The target was a bacterial rhodanese-like domain-containing protein, or possibly one domain of it.

Target sequence: MISANNHVATTSRQSTHHERPSLYGDKTPQETWDMLASQPDAVLIDVRSSAEWSYVGVPDLSGVSREISLIAWQEFPGMAVNPNFVEQVKGIAPDPATPLLFLCRSGVRSQSAADAVMAAGYTACFNVLEGFEGDKNDAGHRGAAGGWKFRGLPWKQR

Starting minibinder, 66 residues: MSPEEQREIVSEYADIMEEMDPEEQQRVLRSSERMRELYERQGALGGSPDIAVMAEMLRILKRLLR

This is the structural model for those sequences.
């Protein structure tokens, strides 16, 4: 007999509490690197502003035979949302099934970018957790608690 | 100014501005004649940010948000 109670209801549908800032899924910086290395059509898009590319640095993807795509979600200096963002993404990845990973400073802009691109029909959009610089630590400094640079992944100053 | 200070200015500017809606962004950028001049100077550089101008814009933004 029996019992069945194994079904568990724990079916906790709400048990999706692991890092879910994005509707499509999240990748750590290392998972992003590994995905770029193993999936030739995957694209990493840095959605930070031009000031950040100039003064903070950008990912260096030469070790996975790629070049970073730089498409700002909010445009320097006024930081207004880029009205051409989705069309610029389509220009570099016209197939809506292309895996797209979005990277920003700490994860916020990249969530907005992923949402906009998915609303346009893309089916494999990922937010890169922690972003390039990560969140501020208790002393108010970035880069000491997470992020592409903190995790030791390649980057360069342009 | 050290490279670390430059990176902090740029990152903090992005922190503040990205959380504002478009109307708030326009309001702070036009909040005074000085801020408007600084914003216009950054736009005239064609996307090549001037860090000293950014530092002053950031100081003004921080005062406005107090």
């Amino acid at each position: 007999m029996i019992s069945a109670n194994n079904h568990v209801a724990t079916t906790s549908r709400q048990s999706t509490h692991h890092e879910r800032p994005s509707l499509y899924g999240d990748k750590t910086p290392q998972e992003t690197w590994d995905m770029l290395a193993s999936q030739p059509d995957a694209v990493l898009i840095d959605v930070r502003s031009s000031a950040e590319w100039s003064y903070v640095g950008v990912p260096d993807l030469s070790g996975v035979s790629r070049e970073i795509s730089l498409i700002a979600w909010q445009e320097f200096p006024g930081m207004a949302v880029n009205p051409n963002f989705v069309e610029q993404v389509k220009g570099i990845a016209p197939d809506p099934a292309t895996p797209l990973l979005f990277l920003c400073r700490s994860g916020v802009r990249s969530q907005s970018a992923a949402d906009a691109v998915m609303a346009a029909g893309y089916t494999a959009c990922f937010n890169v957790l922690e972003g390039f610089e990560g969140d501020k630590n208790d002393a108010g400094h970035r880069g000491a608690a997470g992020g592409w640079k903190f995790r030791g992944l390649p980057w360069k100053q342009r | 100014m050290s490279p670390e200070e430059q990176r902090e200015i740029v990152s903090e500017y992005a922190d503040i501005m990205e959380e504002m809606d478009p109307e708030e962004q326009q309001r702070v950028l036009r909040s005074s004649e000085r801020m408007r001049e600084l914003y216009e100077r950054q736009g005239a550089l064609g996307g090549s940010p001037d860090i000293a101008v950014m530092a002053e814009m950031l100081r003004i933004l921080k005062r406005l948000l107090r």

The site combined a helical stretch including target A51, E52, Y55 and V56, a largely nonpolar loop from F76 to M79, and charged residues such as R105, R109, E133, K136 and R142. The starting binder met it mainly through the first of its four helices. All structures and effects on binding were computed, and none was checked by experiment. Each variant carried swaps in the baseline, the best binder up to that point.

## Variant 1: positions 10, 11 and 42

Swapping V to R at position 10, S to A at position 11 and Q to E at position 42 left the binder far behind in the prediction. It could not be placed reliably on the target. In helix 1, V10 had nestled among target A51, E52, Y55 and V56, where a long, charged arginine may fit poorly, although no swap was isolated.

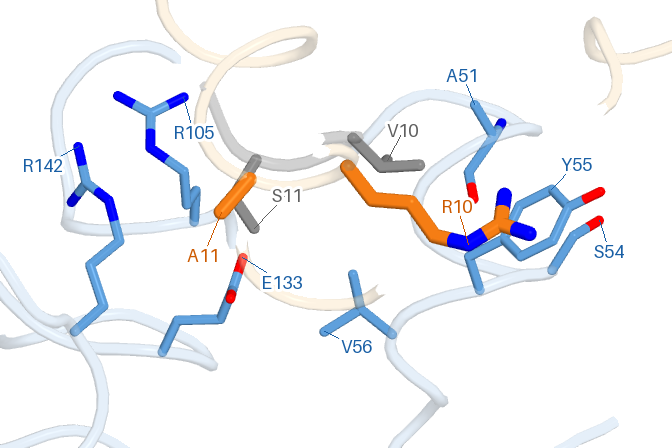
V to R at position 10 and S to A at position 11, overlaid on the earlier pose near target Y55, V56 and E133, with old side chains gray, new ones orange and target residues blue. These views use one predicted model apiece and draw its polar contacts as dashes; the text follows the consensus of the predictions, so the two can differ.

## Variant 2: positions 7 and 49

With R to Y at position 7 and P to T at position 49, the design was much less likely to bind, by the model. Binder R7 had rested against target Y55 and V56, and loop residue P49 against A51, Y55 and F76. No dependable binding arrangement emerged, leaving the cause unresolved.

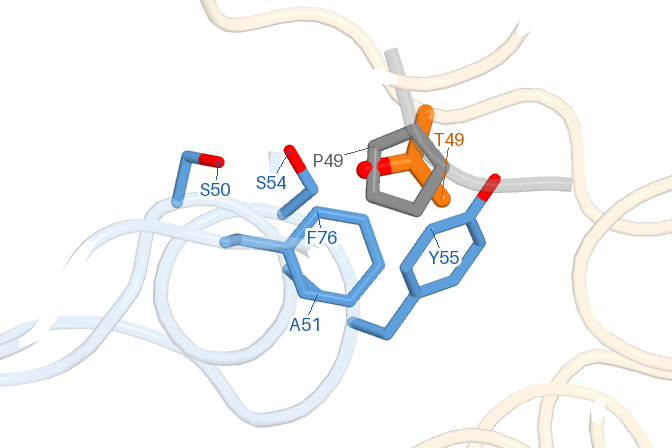
P to T at position 49, with target A51, Y55 and F76.

## Variant 3: position 13

Y to F at position 13 came out behind in the prediction. In helix 1, tyrosine had lain against target F76 and P77 and hydrogen-bonded to the P77 backbone. Phenylalanine kept only the F76 contact, suggesting that the hydroxyl anchored the ring to this loop.

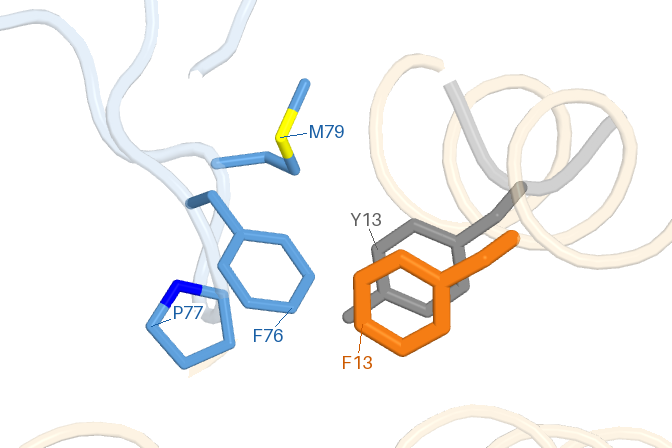
Y to F at position 13, beside target F76, P77 and M79.

## Variant 4: positions 11 and 54

Together, S to D at position 11 and M to L at position 54 came out ahead in the prediction, and both were kept. Serine's hydrogen bond to target E133 gave way to aspartate contact with R105, whose positive charge may have offset repulsion from nearby E52 and E133. In helix 4, leucine retained contact with target F76 but not A51. The gain could not be assigned to either swap.

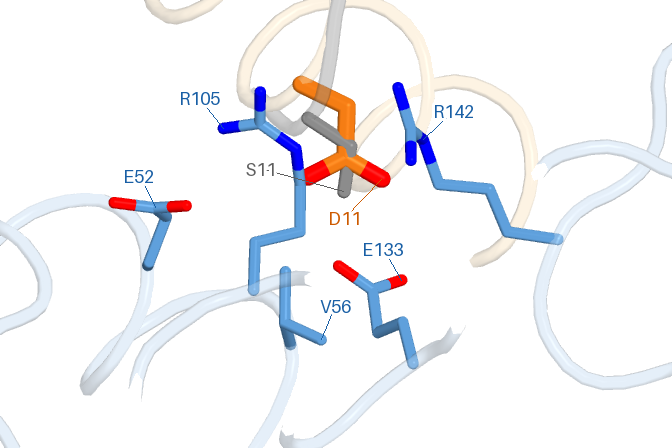
S to D at position 11, among target E52, R105 and E133.

## Variant 5: positions 11, 49 and 54

D to A at position 11, P to A at position 49 and L to A at position 54 made the design less likely to bind, by the model. Binder A49 preserved proline's contacts, but A11 lost target R105 and A54 only grazed F76. Shortening those side chains plausibly accounted for the decline.

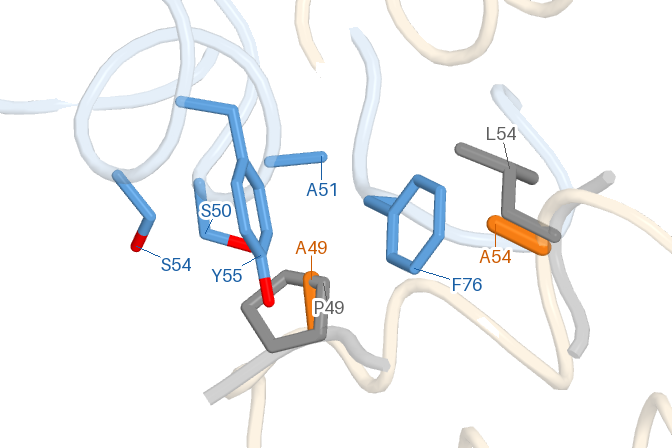
P to A at position 49 and L to A at position 54, near target Y55 and F76.

## Variant 6: position 39

The prediction put Y to F at position 39 behind the baseline. This helix 3 ring stayed against target P77 and added G78, so its own contacts did not explain the result. Elsewhere, binder Q25 lost its hydrogen bond to the target M79 backbone.

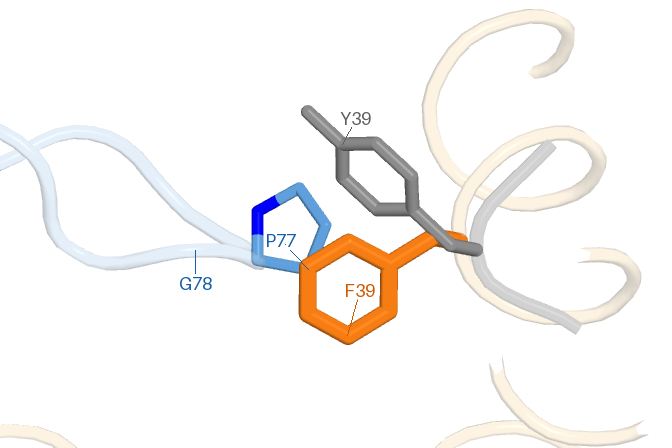
Y to F at position 39, beside target P77 and G78.

## Variant 7: position 49

After P to L at position 49, the design was less likely to bind, by the model. Leucine touched target Y55 and F76, but the A51 contact and the backbone hydrogen bond to Y55 disappeared. Proline's compact ring may have seated the binder loop better.

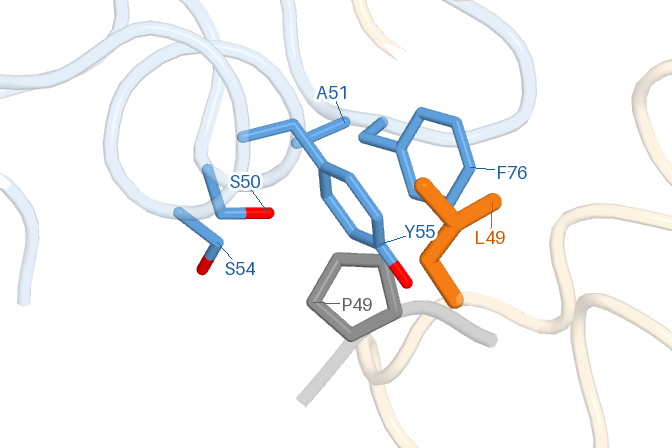
P to L at position 49, with target A51, Y55 and F76.

## Variant 8: position 42

Q to Y at position 42 came out about level in the prediction and was not kept. Both side chains reached from helix 3 to target F76 and P77, so an aromatic ring apparently added little. Binder V10 gained contact with target V56 and F76, while binder P49 lost F76.

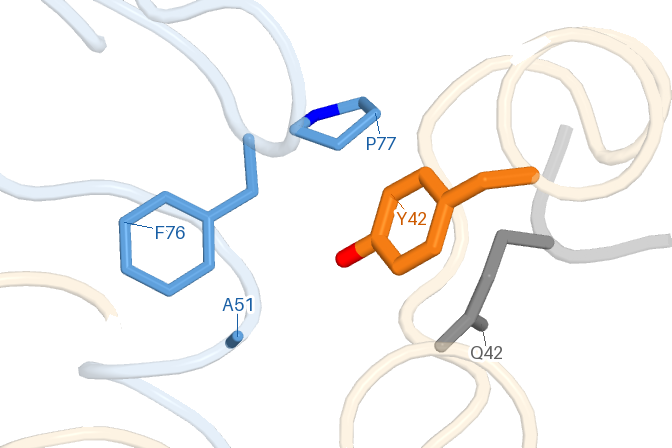
Q to Y at position 42, near target F76 and P77.

## Variant 9: positions 10, 25 and 39

Combining V to S at position 10, Q to L at position 25 and Y to R at position 39 put the design far behind in the prediction. Serine only brushed target A51, E52 and Y55, where valine had fitted closely. In helix 2, the leucine side chain could not reproduce glutamine's hydrogen bond to the target M79 backbone, while binder R39 still met target P77. Lost nonpolar packing at position 10 was a plausible but unisolated cause.

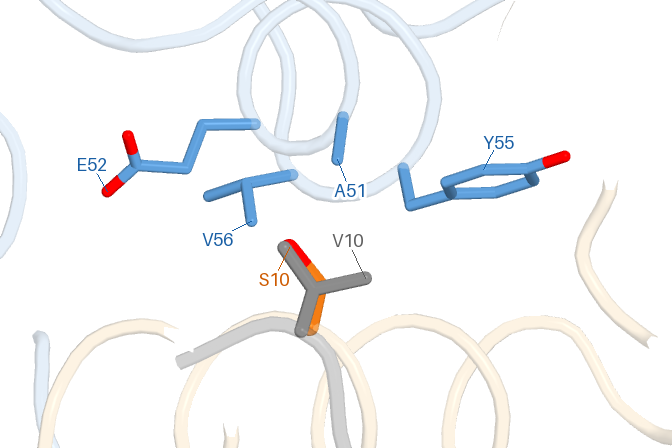
V to S at position 10, among target A51, E52, Y55 and V56.

## Variant 10: positions 13 and 42

By the model, Y to L at position 13 with Q to E at position 42 made binding less likely. Binder L13 kept target F76 but lost the packing and hydrogen bond with P77, whereas binder E42 kept P77 and lost F76. Either swap could have loosened the hold on this loop.

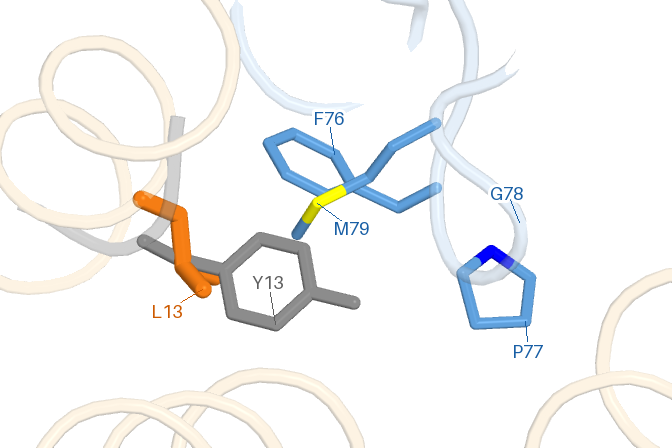
Y to L at position 13, beside target F76 and P77.

## Variant 11: positions 17, 18 and 51

The variant with M to F at position 17, E to D at position 18 and I to L at position 51 fell far behind in the prediction. In helix 1, F17 kept target M79 but lost G78, and D18 retained the salt bridges to target R105 and R109. Binder positions 49 and 51 both lost backbone hydrogen bonds to target Y55, suggesting a costly shift near the start of helix 4.

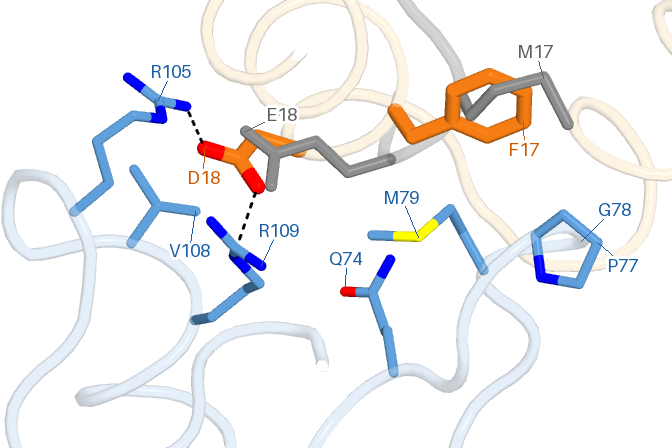
E to D at position 18 and M to F at position 17, near target M79, R105 and R109.

## Variant 12: position 47

G to L at position 47 came out behind in the prediction. This loop glycine had no stable target contact, and leucine merely skimmed target S50. The bond from binder Q25 to the target M79 backbone disappeared as other contacts formed, leaving no clear explanation.

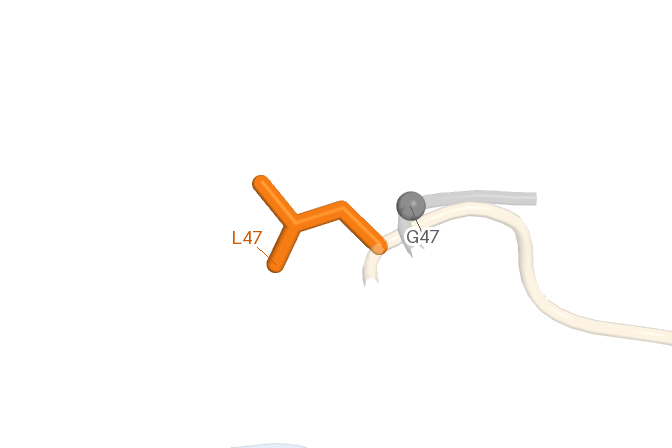
G to L at position 47, with no target residue close enough to draw.

## Variant 13: position 14

A to E at position 14 made the design much more likely to bind, by the model, and entered the baseline. Alanine had scarcely reached the target from helix 1. Glutamate hydrogen-bonded to target S49 and lay against E52 and M79, apparently outweighing repulsion from E52. Salt bridges also formed from binder R7 to target E133 and from binder D11 to target R105, although binder E18 lost its bridge to R105.

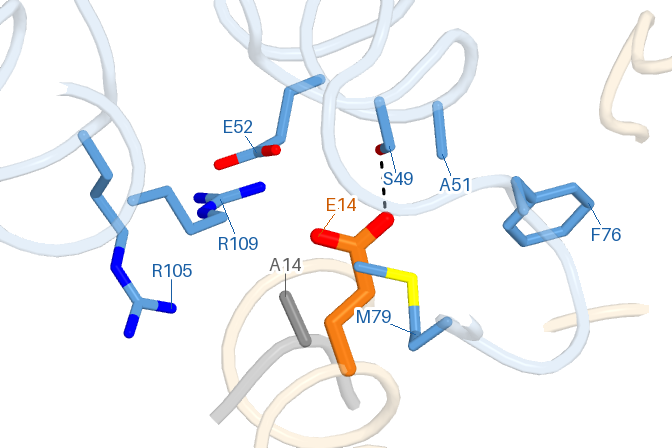
A to E at position 14, among target S49, E52, M79 and R105.

## Variant 14: positions 8, 47 and 53

E to R at position 8, G to L at position 47 and V to I at position 53 came out ahead in the prediction, and all were carried forward. Binder positions 8 and 53 made no lasting target contact before or after. In this baseline, the binder G47 backbone had hydrogen-bonded to target S50, whereas leucine only grazed S50, W53 and S54. The contacts did not explain the gain, and the same leucine alone had fallen behind an earlier baseline.

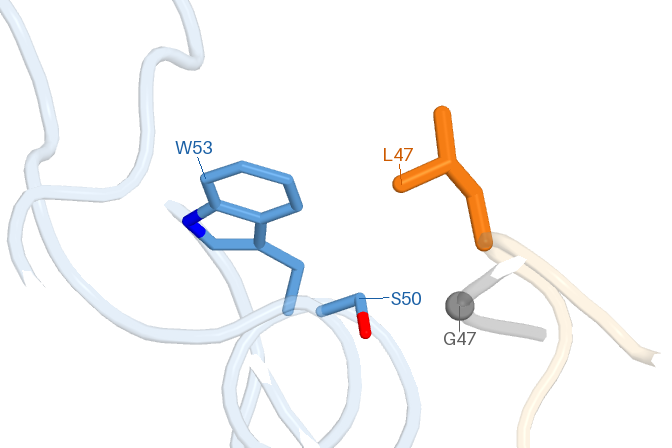
G to L at position 47, near target S50 and W53.

## Variant 15: position 50

With D to L at position 50, binding was less likely, by the model. Both loop side chains made only glancing contact with target Y55, so leucine gained no evident packing. Binder D15 lost its salt bridge to target K136, a possible indirect cost.

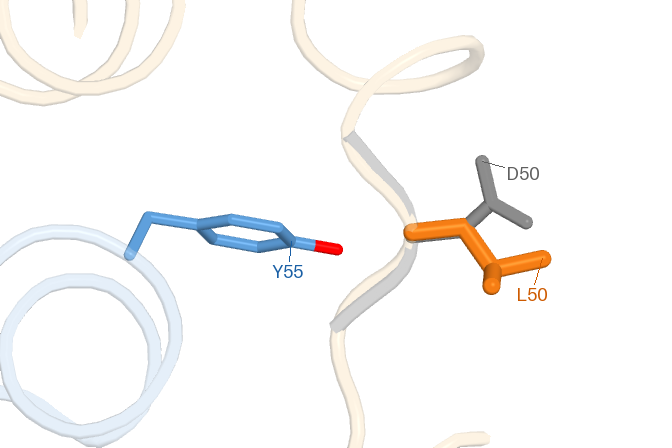
D to L at position 50, beside target Y55.

## Variant 16: position 18

E to D at position 18 left the prediction essentially unchanged, and the baseline stood. The shorter acid kept the hydrogen bond to target Q74 but no longer rested on M79, suggesting that this packing contributed little.

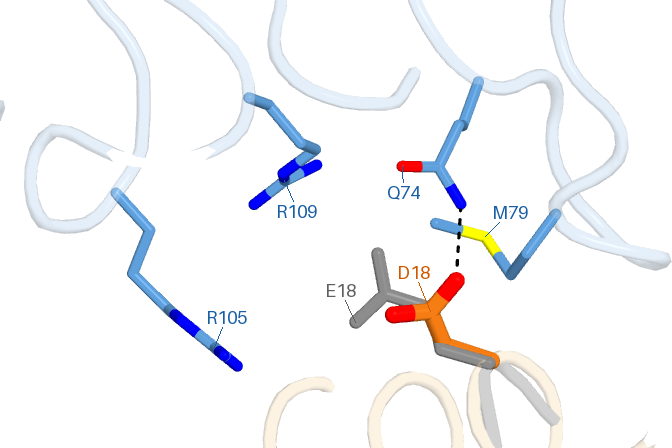
E to D at position 18, with target Q74 and M79.

## Variant 17: positions 7 and 45

Pairing R to E at position 7 with L to A at position 45 left the design behind in the prediction. The charge reversal kept contact with target V56 but exchanged a salt bridge to E133 for one to K149, perhaps a poorer trade. Binder position 45 had no persistent target contact either way, though an effect within helix 3 could not be excluded.

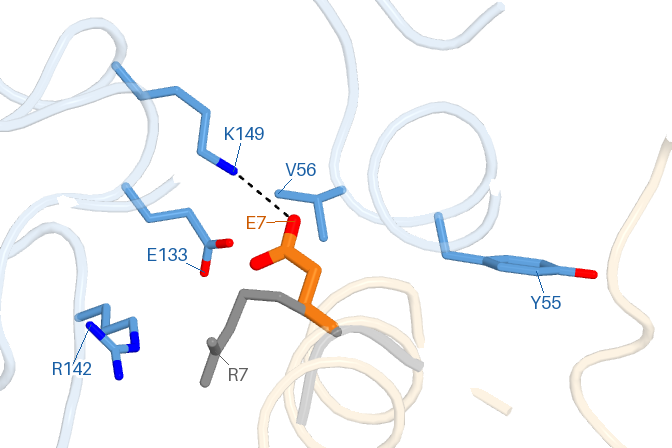
R to E at position 7, near target V56, E133 and K149.

## Variant 18: position 49

P to E at position 49 made the design far less likely to bind, by the model. The backbone hydrogen bond to target Y55 survived, but packing against S50, A51 and F76 vanished. A flexible, charged side chain probably suited this largely nonpolar patch poorly.

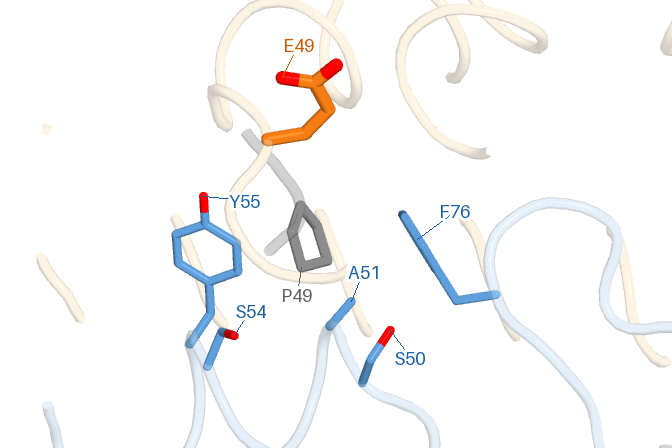
P to E at position 49, with target S50, A51, Y55 and F76.

## Variant 19: positions 10 and 54

V to T at position 10 with L to H at position 54 came out far behind in the prediction. Threonine kept target A51 and E52 but lost Y55, while histidine still met F76. Both swaps put polar groups into nonpolar contacts, and either may have been costly.

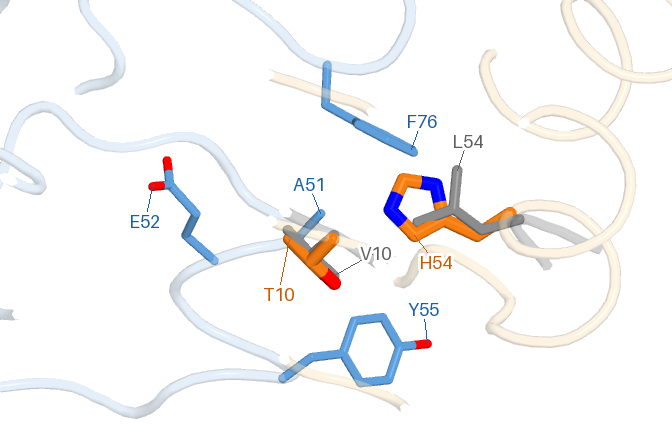
V to T at position 10 and L to H at position 54, near target A51, Y55 and F76.

## The final design and what the target favored

Variant 14 was the best overall, far ahead of the start in the prediction. It carried R8, D11, E14, L47, I53 and L54 in place of the original residues.

Final sequence: MSPEEQRRIVDEYEDIMEEMDPEEQQRVLRSSERMRELYERQGALGLSPDIAILAEMLRILKRLLR

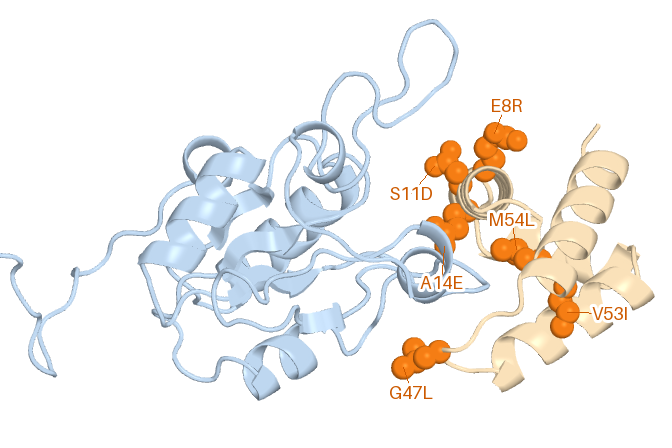
The final complex, with the target pale blue, the binder pale orange and side chains that differ from the start as orange spheres.

The predictions favored compact nonpolar side chains against target A51, Y55 and F76: valine at binder position 10, proline at 49 and leucine at 54. Only the proline was tested alone. The best design also kept backbone hydrogen bonds from binder P49 and I51 to target Y55. Along the target loop around P77, tyrosine was preferred to phenylalanine at binder positions 13 and 39, while position 42 accepted glutamine or tyrosine.

On the polar side, the clearest predicted gain came from glutamate at binder position 14, long enough to reach target S49. Complementary charges accompanied it, with binder R7 facing target E133, and binder D11 and D15 facing the basic patch of R105, K136 and R142. Either acid served at binder position 18 in the final background.

The predictions argued against replacing binder P49, especially with glutamate, and against removing the hydroxyl of Y13 or Y39. On the less direct evidence of combined swaps, they also disfavored polar residues at binder positions 10 and 54 and a reversed charge at position 7.